# Antibody substitutions against a Bacillota DUF2087 domain-containing protein

A tryptophan, the only one in the target sequence, sits beside a glutamate at the end of a helix in the binding site. The target is a DUF2087 domain-containing protein from Bacillota, possibly just one domain of it, and the binder is an antibody Fv. Every structure and binding outcome here is computed, and nothing is measured.

Target sequence: MKEILKNFLDGNGVLTAFPAKRKMKLYALCYLAEKIGKDRVYSEAEINSLLCEWHSFGDPATLRRELYTHCFINRSPDGSKYRREQELPSVEELEKNYC

Starting design: VH: QVQLVQSGAEVKKPGASVKVSCKASGYTLTSYYMHWVRQAPGQGLEWMGRIIPENGETKYAPRLQDRVTMTRDTSTSTVYMELSSLRSEDTAVYYCARFSPSDLRGPYYWGQGTTVTVSS VL: DVVMTQSPLSLPVTLGQPASISCKSSQSFANKDALQLFNWFQQRPGQSPRRLIYELSKLDSGVPDRFSGSGSGTDFTLKISRVEAEDVGVYYCMQMLYAPPTFGQGTRLEIK

In silico complex, binder last:
Amino acid sequence: MKEILKNFLDGNGVLTAFPAKRKMKLYALCYLAEKIGKDRVYSEAEINSLLCEWHSFGDPATLRRELYTHCFINRSPDGSKYRREQELPSVEELEKNYC
Amino acid sequence: QVQLVQSGAEVKKPGASVKVSCKASGYTLTSYYMHWVRQAPGQGLEWMGRIIPENGETKYAPRLQDRVTMTRDTSTSTVYMELSSLRSEDTAVYYCARFSPSDLRGPYYWGQGTTVTVSS
Amino acid sequence: DVVMTQSPLSLPVTLGQPASISCKSSQSFANKDALQLFNWFQQRPGQSPRRLIYELSKLDSGVPDRFSGSGSGTDFTLKISRVEAEDVGVYYCMQMLYAPPTFGQGTRLEIK
């Protein structure tokens, strides 16, 4: 993921812009999802805080919504609890599904 | 009950180094980032940096980056902060902290603080 | 880094009277998700900081309801409706929206 996203990451691996094109967007979302612990439950604020460690444009809500919409994370029916999917797609799987 | 227990107070001379430990209990160390914050006498809180205990990756405040090193030992659930080339203005209380923005896993946690005094 | 600017820096208050502490951010908290990452801390003499208010306006466990937090955009306020002797200490705003986390310079509350 880092090599594919190199033009969207700074020297600390922080996402400096959210890619506009769908393919690069999905790589960025998968990269961010890798930062989320798979065996941990997060509140909405905890997910937003984690995303703020890994992006620099102050918009965790968009990233969280995109992660949820693309099924990298799920949430409880009342929206109070978030979990990462146990298995994330590989680079190969993303390329096959979106190229 | 989450606890962060730090090593004891230290007195150092200018030019020396100090290494402060922070032992975590009541949770899995590798599940959360650990931050270091210091407070000079009569002053506010200054963020020094953070470590990702899972992989050892660090980010430091630019003002300190040439002198600070953060490490961890996951087998003992301990993180460390080492500050080199000490100056009198490094006299402060040093805290490890696990920040949390919500109540889902309880409140945030700070260590009890470690007083480092740098005097000639 | 995002600068958090508190005022006043020193706040002498008579017991039983209200107190208000302002915090201004150099970057905007544009929506309610961003506001979740604004916090207030209290530090009593000789103690570690304690989280007082999280997610802008939610009181942490054990914090009396005479404390309240509010704000939007760049402007935030901590209010104490009736100051008690136990409220003596330094109050810090803190943001986690823009890494790294940053603190205000602190407001020392004292009983006059």

Numbering is sequential along each chain and follows no antibody scheme. Antibody residues are marked heavy-chain or light-chain, and all others belong to the target. The starting design is the first running best.

## Round 1: heavy-chain S102G and L104K, light-chain M96Q and L97P

With heavy-chain S102G and L104K and light-chain M96Q and L97P, predicted binding is much weaker, so the starting design stays. In its CDR-H3, heavy-chain S102 hydrogen-bonds to S43 and rests on E46, while heavy-chain L104 lies against Y42 and S43. In CDR-L3, light-chain M96 grazes S49 and C52, and light-chain L97 covers G58 and P60.

The variant cannot be placed reliably on the target. Replacing both leucines may remove useful packing, and glycine and proline may alter the loops, but these effects cannot be separated.

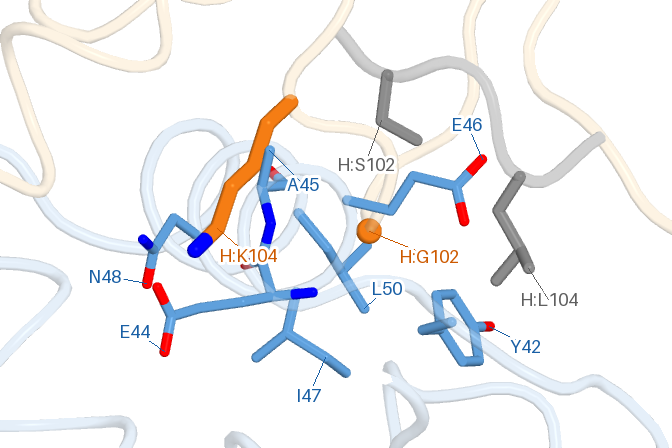
Heavy-chain S102G and L104K are laid onto the earlier pose near Y42, A45 and E46, with old side chains gray, new ones orange and target residues blue. Only one of the repeated predictions is pictured each time, with dashes for its possible hydrogen bonds; the text follows the consensus of the predictions, so the two can differ.

## Round 2: light-chain Y98H

Light-chain Y98H is expected to reduce affinity sharply and is dropped. The CDR-L3 tyrosine lies against G58 in a target loop, and with histidine no dependable complex emerges. Glycine leaves its backbone accessible to a broad ring, which the smaller, more polar histidine may cover less well.

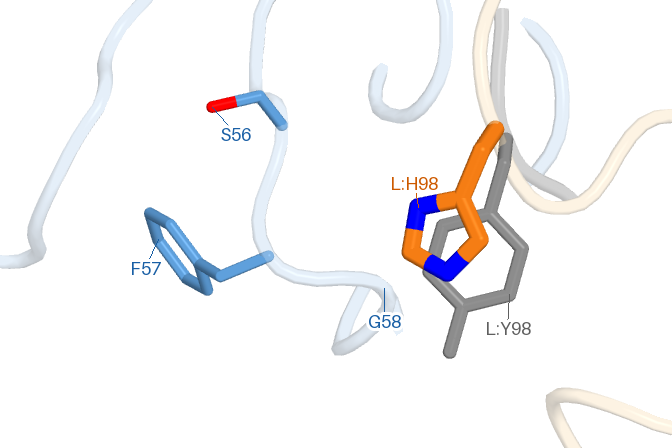
Light-chain Y98H is overlaid on the earlier pose beside S56, F57 and G58.

## Round 3: light-chain D33K

After light-chain D33K, predicted binding is far weaker, and the aspartate is retained. From CDR-L1 it forms a salt bridge with R64, hydrogen-bonds to N48 and touches A61, although it also lies near the like-charged E44. The lysine variant has no reliable placement. Lysine could in principle suit E44, so the result suggests that complementing R64 matters more.

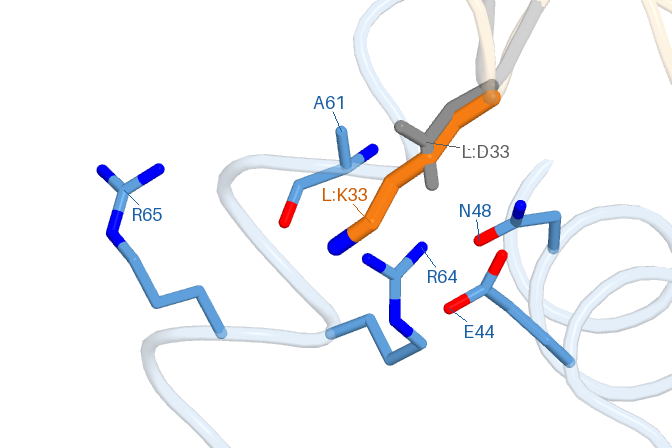
Light-chain D33K is laid onto the earlier pose among E44, N48, A61 and R64.

## Round 4: heavy-chain L29F and S102V, light-chain K32Y and M96R

Together, heavy-chain L29F and S102V and light-chain K32Y and M96R are expected to enhance affinity, and all four enter the running best.

Heavy-chain V102 trades the serine's contacts with S43 and E46 for packing against R40, Y42 and L50, plus a backbone hydrogen bond to R40. A branched nonpolar side chain plausibly suits this partly hydrophobic patch. Light-chain R96 hydrogen-bonds to S49, which the methionine only grazes. Light-chain Y32 brushes E44 where the lysine has no lasting contact, and heavy-chain position 29 has no steady partner in either form.

Elsewhere, heavy-chain P101 gains a backbone hydrogen bond to S49, and heavy-chain L104 settles against A45 and S49. Heavy-chain S31 and Y32 let go of R40, and heavy-chain Y33 loses its hydrogen bond to W54. The gain belongs to the combination.

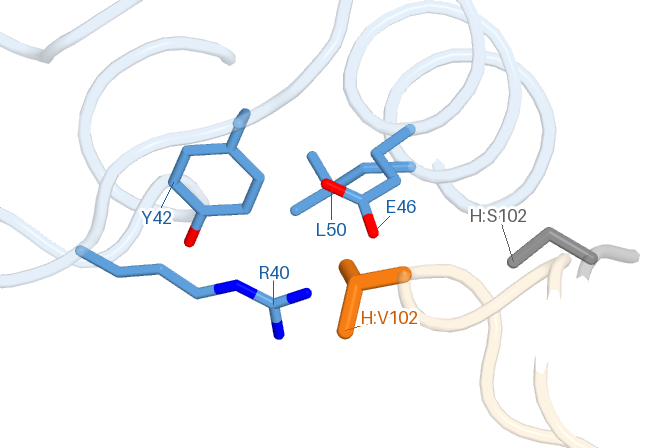
Heavy-chain S102V appears with R40, Y42, E46 and L50, with the old binder laid onto the new pose.

## Round 5: heavy-chain P101F and L104D, light-chain R96G and A99G

Combining heavy-chain P101F and L104D with light-chain R96G and A99G makes predicted binding much weaker, and the round 4 design stands. There, heavy-chain P101 makes backbone hydrogen bonds to S49 and L50 and leans on E53, while heavy-chain L104 covers A45 and S49. Light-chain R96 bonds to S49, and light-chain A99 meets S56.

The variant's arrangement is uncertain. Several partners of S49 change at once, and an aspartate is introduced beside an acidic helix; either could contribute.

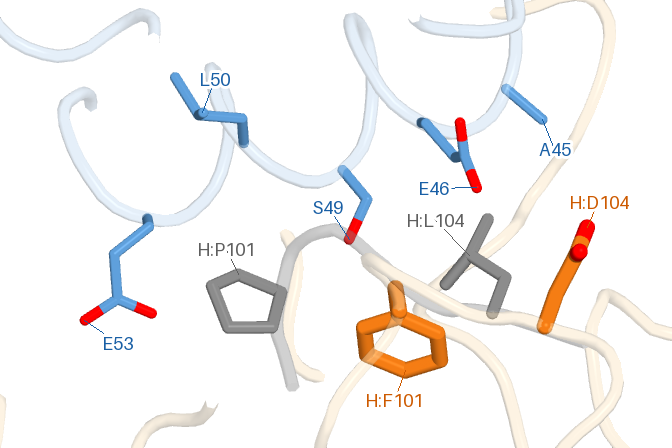
Heavy-chain P101F and L104D are overlaid on the earlier pose along A45, E46, S49, L50 and E53.

## Round 6: heavy-chain I52F

A large drop in affinity is predicted for heavy-chain I52F, which is not kept. The CDR-H2 isoleucine sits against W54, whereas phenylalanine yields no trustworthy complex. Both are hydrophobic, so the difficulty is probably the ring's size or shape.

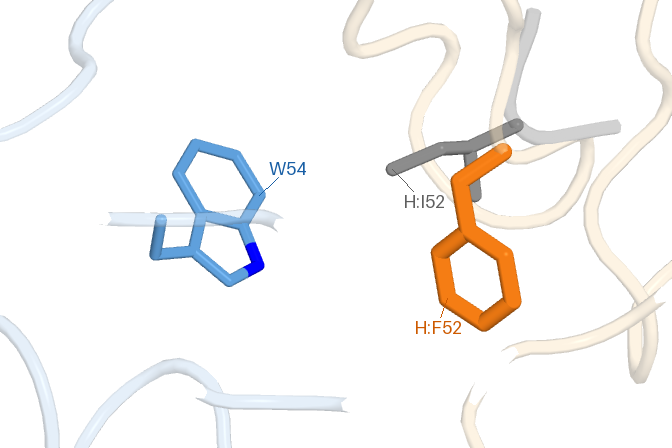
Heavy-chain I52F is shown beside W54.

## Round 7: light-chain L37I

Light-chain L37I leaves predicted binding far weaker, so leucine stays. This CDR-L1 residue rests on S49 and C52 in the target helix, and the isoleucine variant finds no convincing position. The two side chains are isomers, which suggests that the fit depends on where the side chain branches.

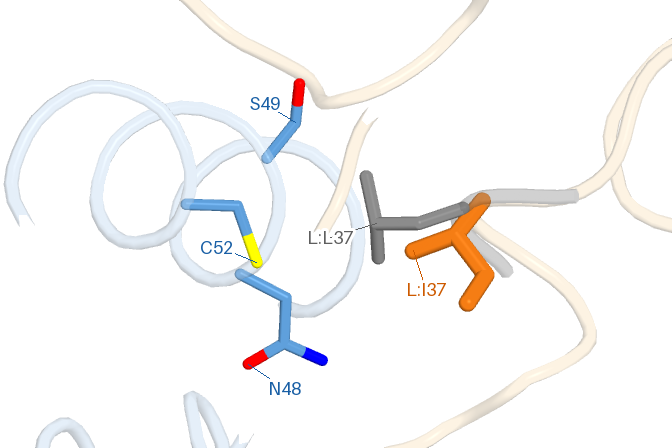
Light-chain L37I is laid onto the earlier pose against N48, S49 and C52.

## Round 8: heavy-chain P101F

On its own, heavy-chain P101F is expected to reduce affinity, and the running best is unchanged. Phenylalanine keeps contact with E53 and lies against L50, but the proline's backbone hydrogen bonds to S49 and L50 disappear. Neighbouring heavy-chain V102 also loses its packing against L50. Proline may hold CDR-H3 in a shape that serves both positions.

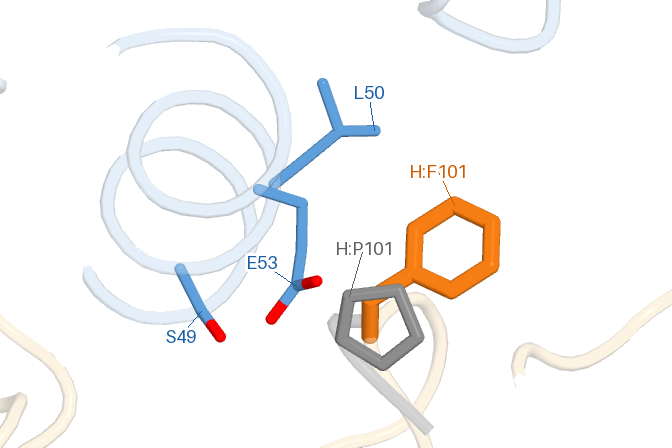
Heavy-chain P101F is shown with S49, L50 and E53.

## Round 9: heavy-chain F99S and P107R, light-chain Y98K and A99S

When heavy-chain F99S and P107R accompany light-chain Y98K and A99S, predicted binding is much weaker, and none is carried forward. Beforehand, light-chain Y98 lies across F57 and G58 and light-chain A99 touches S56, while neither heavy-chain residue steadily contacts the target.

No reliable complex is predicted. Losing the tyrosine is a plausible cause given round 2, though the CDR-H3 substitutions could also disturb the antibody's own structure.

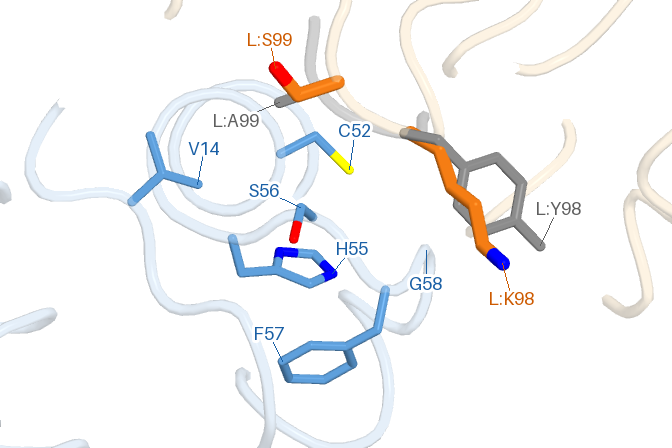
Light-chain Y98K and A99S appear near S56, F57 and G58.

## Round 10: heavy-chain Y33N

Heavy-chain Y33N is expected to reduce affinity greatly and is set aside. The CDR-H1 tyrosine presses against E53, and with asparagine the binding geometry is unresolved. A short amide probably cannot replace the ring's reach and surface.

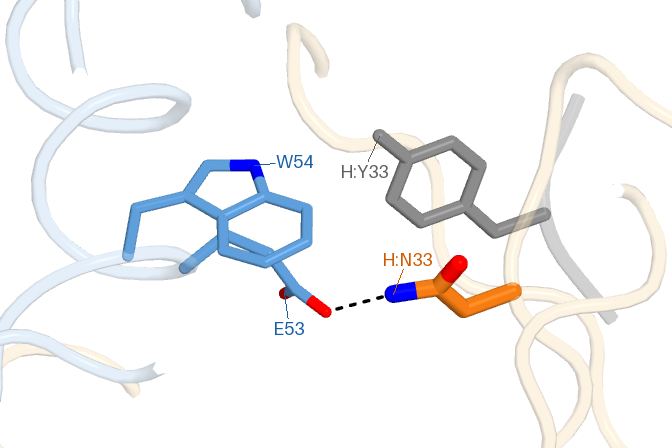
Heavy-chain Y33N is shown next to E53 and W54.

## Round 11: light-chain R96H

With light-chain R96H, predicted binding is far weaker, so arginine remains. It hydrogen-bonds to S49, whereas the histidine variant cannot be positioned with confidence. Histidine is shorter, stiffer and mostly neutral, and may fit poorly in a space that accommodates flexible arginine or methionine.

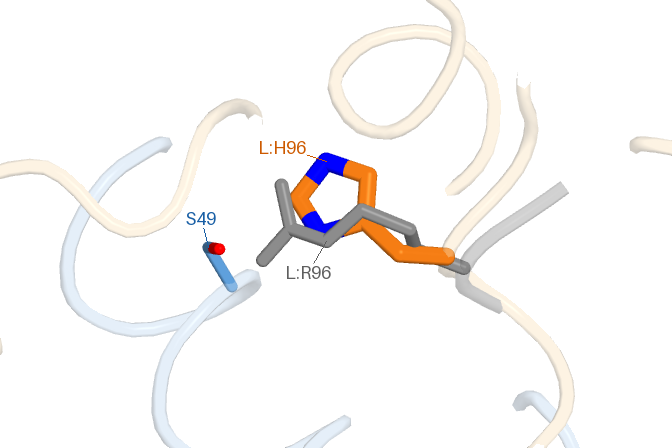
Light-chain R96H is shown with S49.

## Round 12: heavy-chain E57I

With heavy-chain E57I, predicted binding is stronger, and this variant becomes the running best. The CDR-H2 position only skims W54 both before and after, so the contacts do not explain the gain. Removing a negative charge near an acidic helix, or giving the tryptophan a nonpolar neighbour, may help.

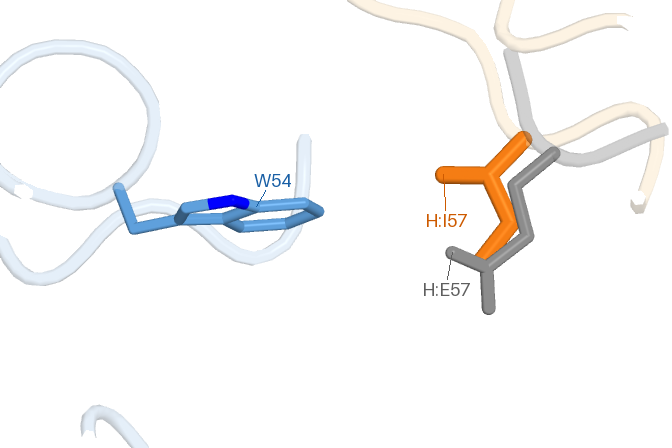
Heavy-chain E57I appears beside W54.

## Round 13: light-chain N31Y

Light-chain N31Y is expected to reduce affinity substantially, leaving the round 12 design in place. The CDR-L1 asparagine grazes A61, while tyrosine lies against D59. Heavy-chain V102 gains contact with E46, and heavy-chain D103 no longer sits close to that like charge. However, heavy-chain L104 loses its packing against S49, as does light-chain D33 against N48. The larger ring may shift the antibody away from its fit along the helix.

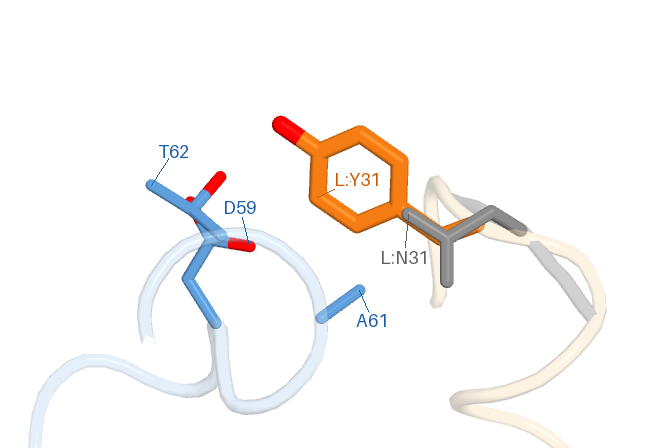
Light-chain N31Y is shown with D59, A61 and T62.

## Round 14: light-chain Y32K

Light-chain Y32K, which restores the starting residue, is expected to enhance affinity and is carried forward. Tyrosine only brushes E44 and lysine has no persistent contact, so direct contacts offer little explanation. Longer-range attraction to the acidic helix is one possibility. The result also suggests that round 4 owes its gain to its other substitutions.

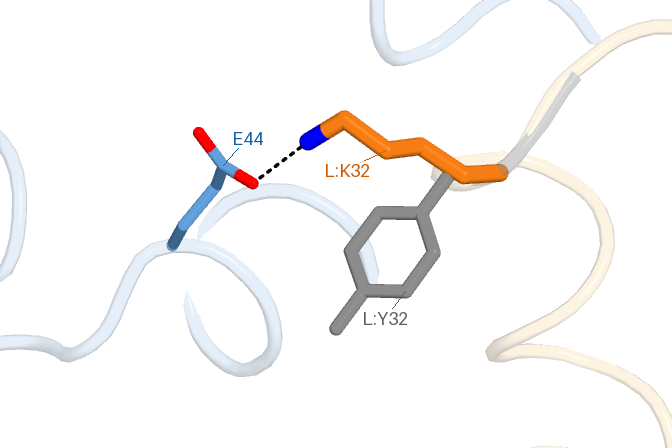
Light-chain Y32K appears with E44.

## Round 15: light-chain L37G

For light-chain L37G, predicted binding is much weaker, and the round 14 design stands. Glycine removes the side chain that covers S49 and C52, and no dependable placement results. Together with round 7, this points to a need for both the bulk and the shape of leucine.

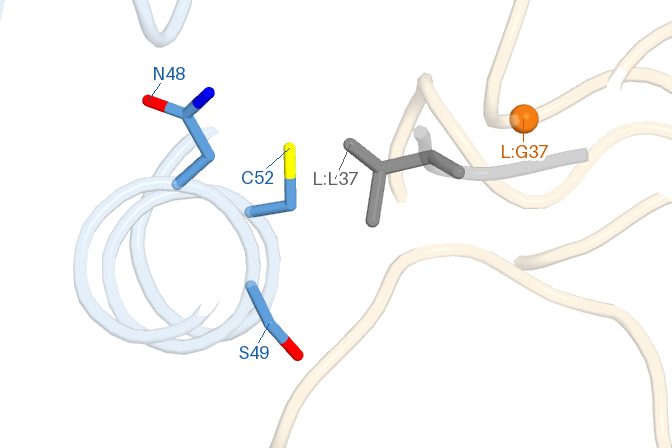
Light-chain L37G is shown beside N48, S49 and C52.

## Round 16: heavy-chain D103N, light-chain L37A, R96M and Y98K

Heavy-chain D103N with light-chain L37A, R96M and Y98K is expected to reduce affinity sharply, and the set is dropped. In the running best, heavy-chain D103 only skims R40 and E46. Light-chain R96 now hydrogen-bonds to the backbone and side chain of S49 and forms a salt bridge with E53. Light-chain L37 covers S49 and C52, and light-chain Y98 covers F57 and G58.

The variant's contacts cannot be read reliably. Methionine cannot form that salt bridge, and two packing residues change too, so the cost may be shared.

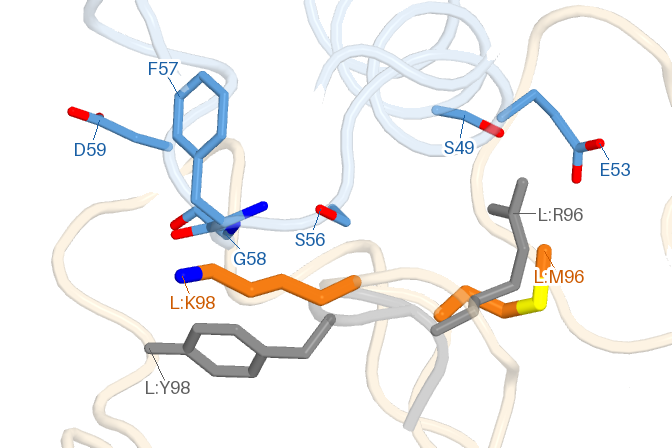
Light-chain R96M and Y98K are overlaid on the earlier pose near S49, E53, F57 and G58.

## Round 17: heavy-chain K59N, light-chain K32H, D33N and L37V

After heavy-chain K59N and light-chain K32H, D33N and L37V, predicted binding is far weaker, and the running best holds. Heavy-chain K59 in CDR-H2 touches N12 and engages E53 through a salt bridge and a hydrogen bond to its backbone. Light-chain D33 pairs with R64 and contacts N48 and A61, light-chain L37 rests on S49 and C52, and light-chain K32 has no steady partner.

The variant has no well-defined complex. Neutralizing the salt-bridging residues and shortening the leucine are all plausible causes, but none is isolated.

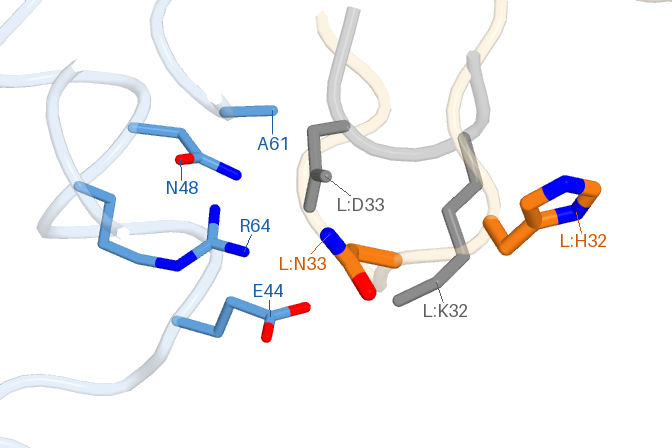
Light-chain D33N and K32H are laid onto the earlier pose near E44, N48, A61 and R64.

## The overall best design

The round 14 design ranks highest, with a confidently modelled interface and much stronger predicted binding than the start. It carries heavy-chain L29F, E57I and S102V and light-chain M96R.

Final design: VH: QVQLVQSGAEVKKPGASVKVSCKASGYTFTSYYMHWVRQAPGQGLEWMGRIIPENGITKYAPRLQDRVTMTRDTSTSTVYMELSSLRSEDTAVYYCARFSPVDLRGPYYWGQGTTVTVSS VL: DVVMTQSPLSLPVTLGQPASISCKSSQSFANKDALQLFNWFQQRPGQSPRRLIYELSKLDSGVPDRFSGSGSGTDFTLKISRVEAEDVGVYYCMQRLYAPPTFGQGTRLEIK

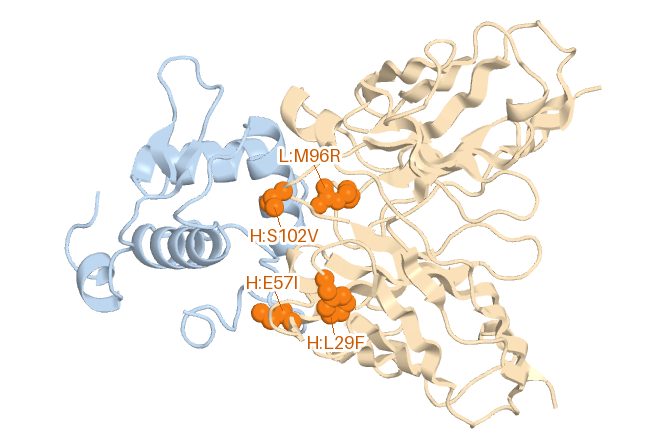
The whole final complex shows the target in pale blue, the antibody in pale orange and the side chains that differ from the start as orange spheres.

## What this target wants from a binder

The predictions favor complementary charges: heavy-chain R50 and K59 and light-chain R96 around E53, and acidic light-chain D33 opposite R64. Light-chain D33 and Q36 also supply hydrogen bonds to N48.

They favor closely fitted packing as well. In CDR-H3, this means heavy-chain P101 against the helix, compact nonpolar heavy-chain V102 at R40, Y42 and L50, and heavy-chain L104 over A45, E46 and S49. Aliphatic side chains are preferred at light-chain L37, against S49 and C52, and at heavy-chain I52 and I57, near W54. Broad rings suit heavy-chain Y33 on E53 and light-chain Y98 on F57 and G58, with light-chain L97 and A99 contacting the same stretch of the target.

The predictions argue against reversing the charge at light-chain 33, shrinking those tyrosines, or reshaping light-chain L37, even to isoleucine. They also disfavor aromatic rings at heavy-chain 52 and 101, tyrosine at light-chain 31 and 32, and histidine at light-chain 96.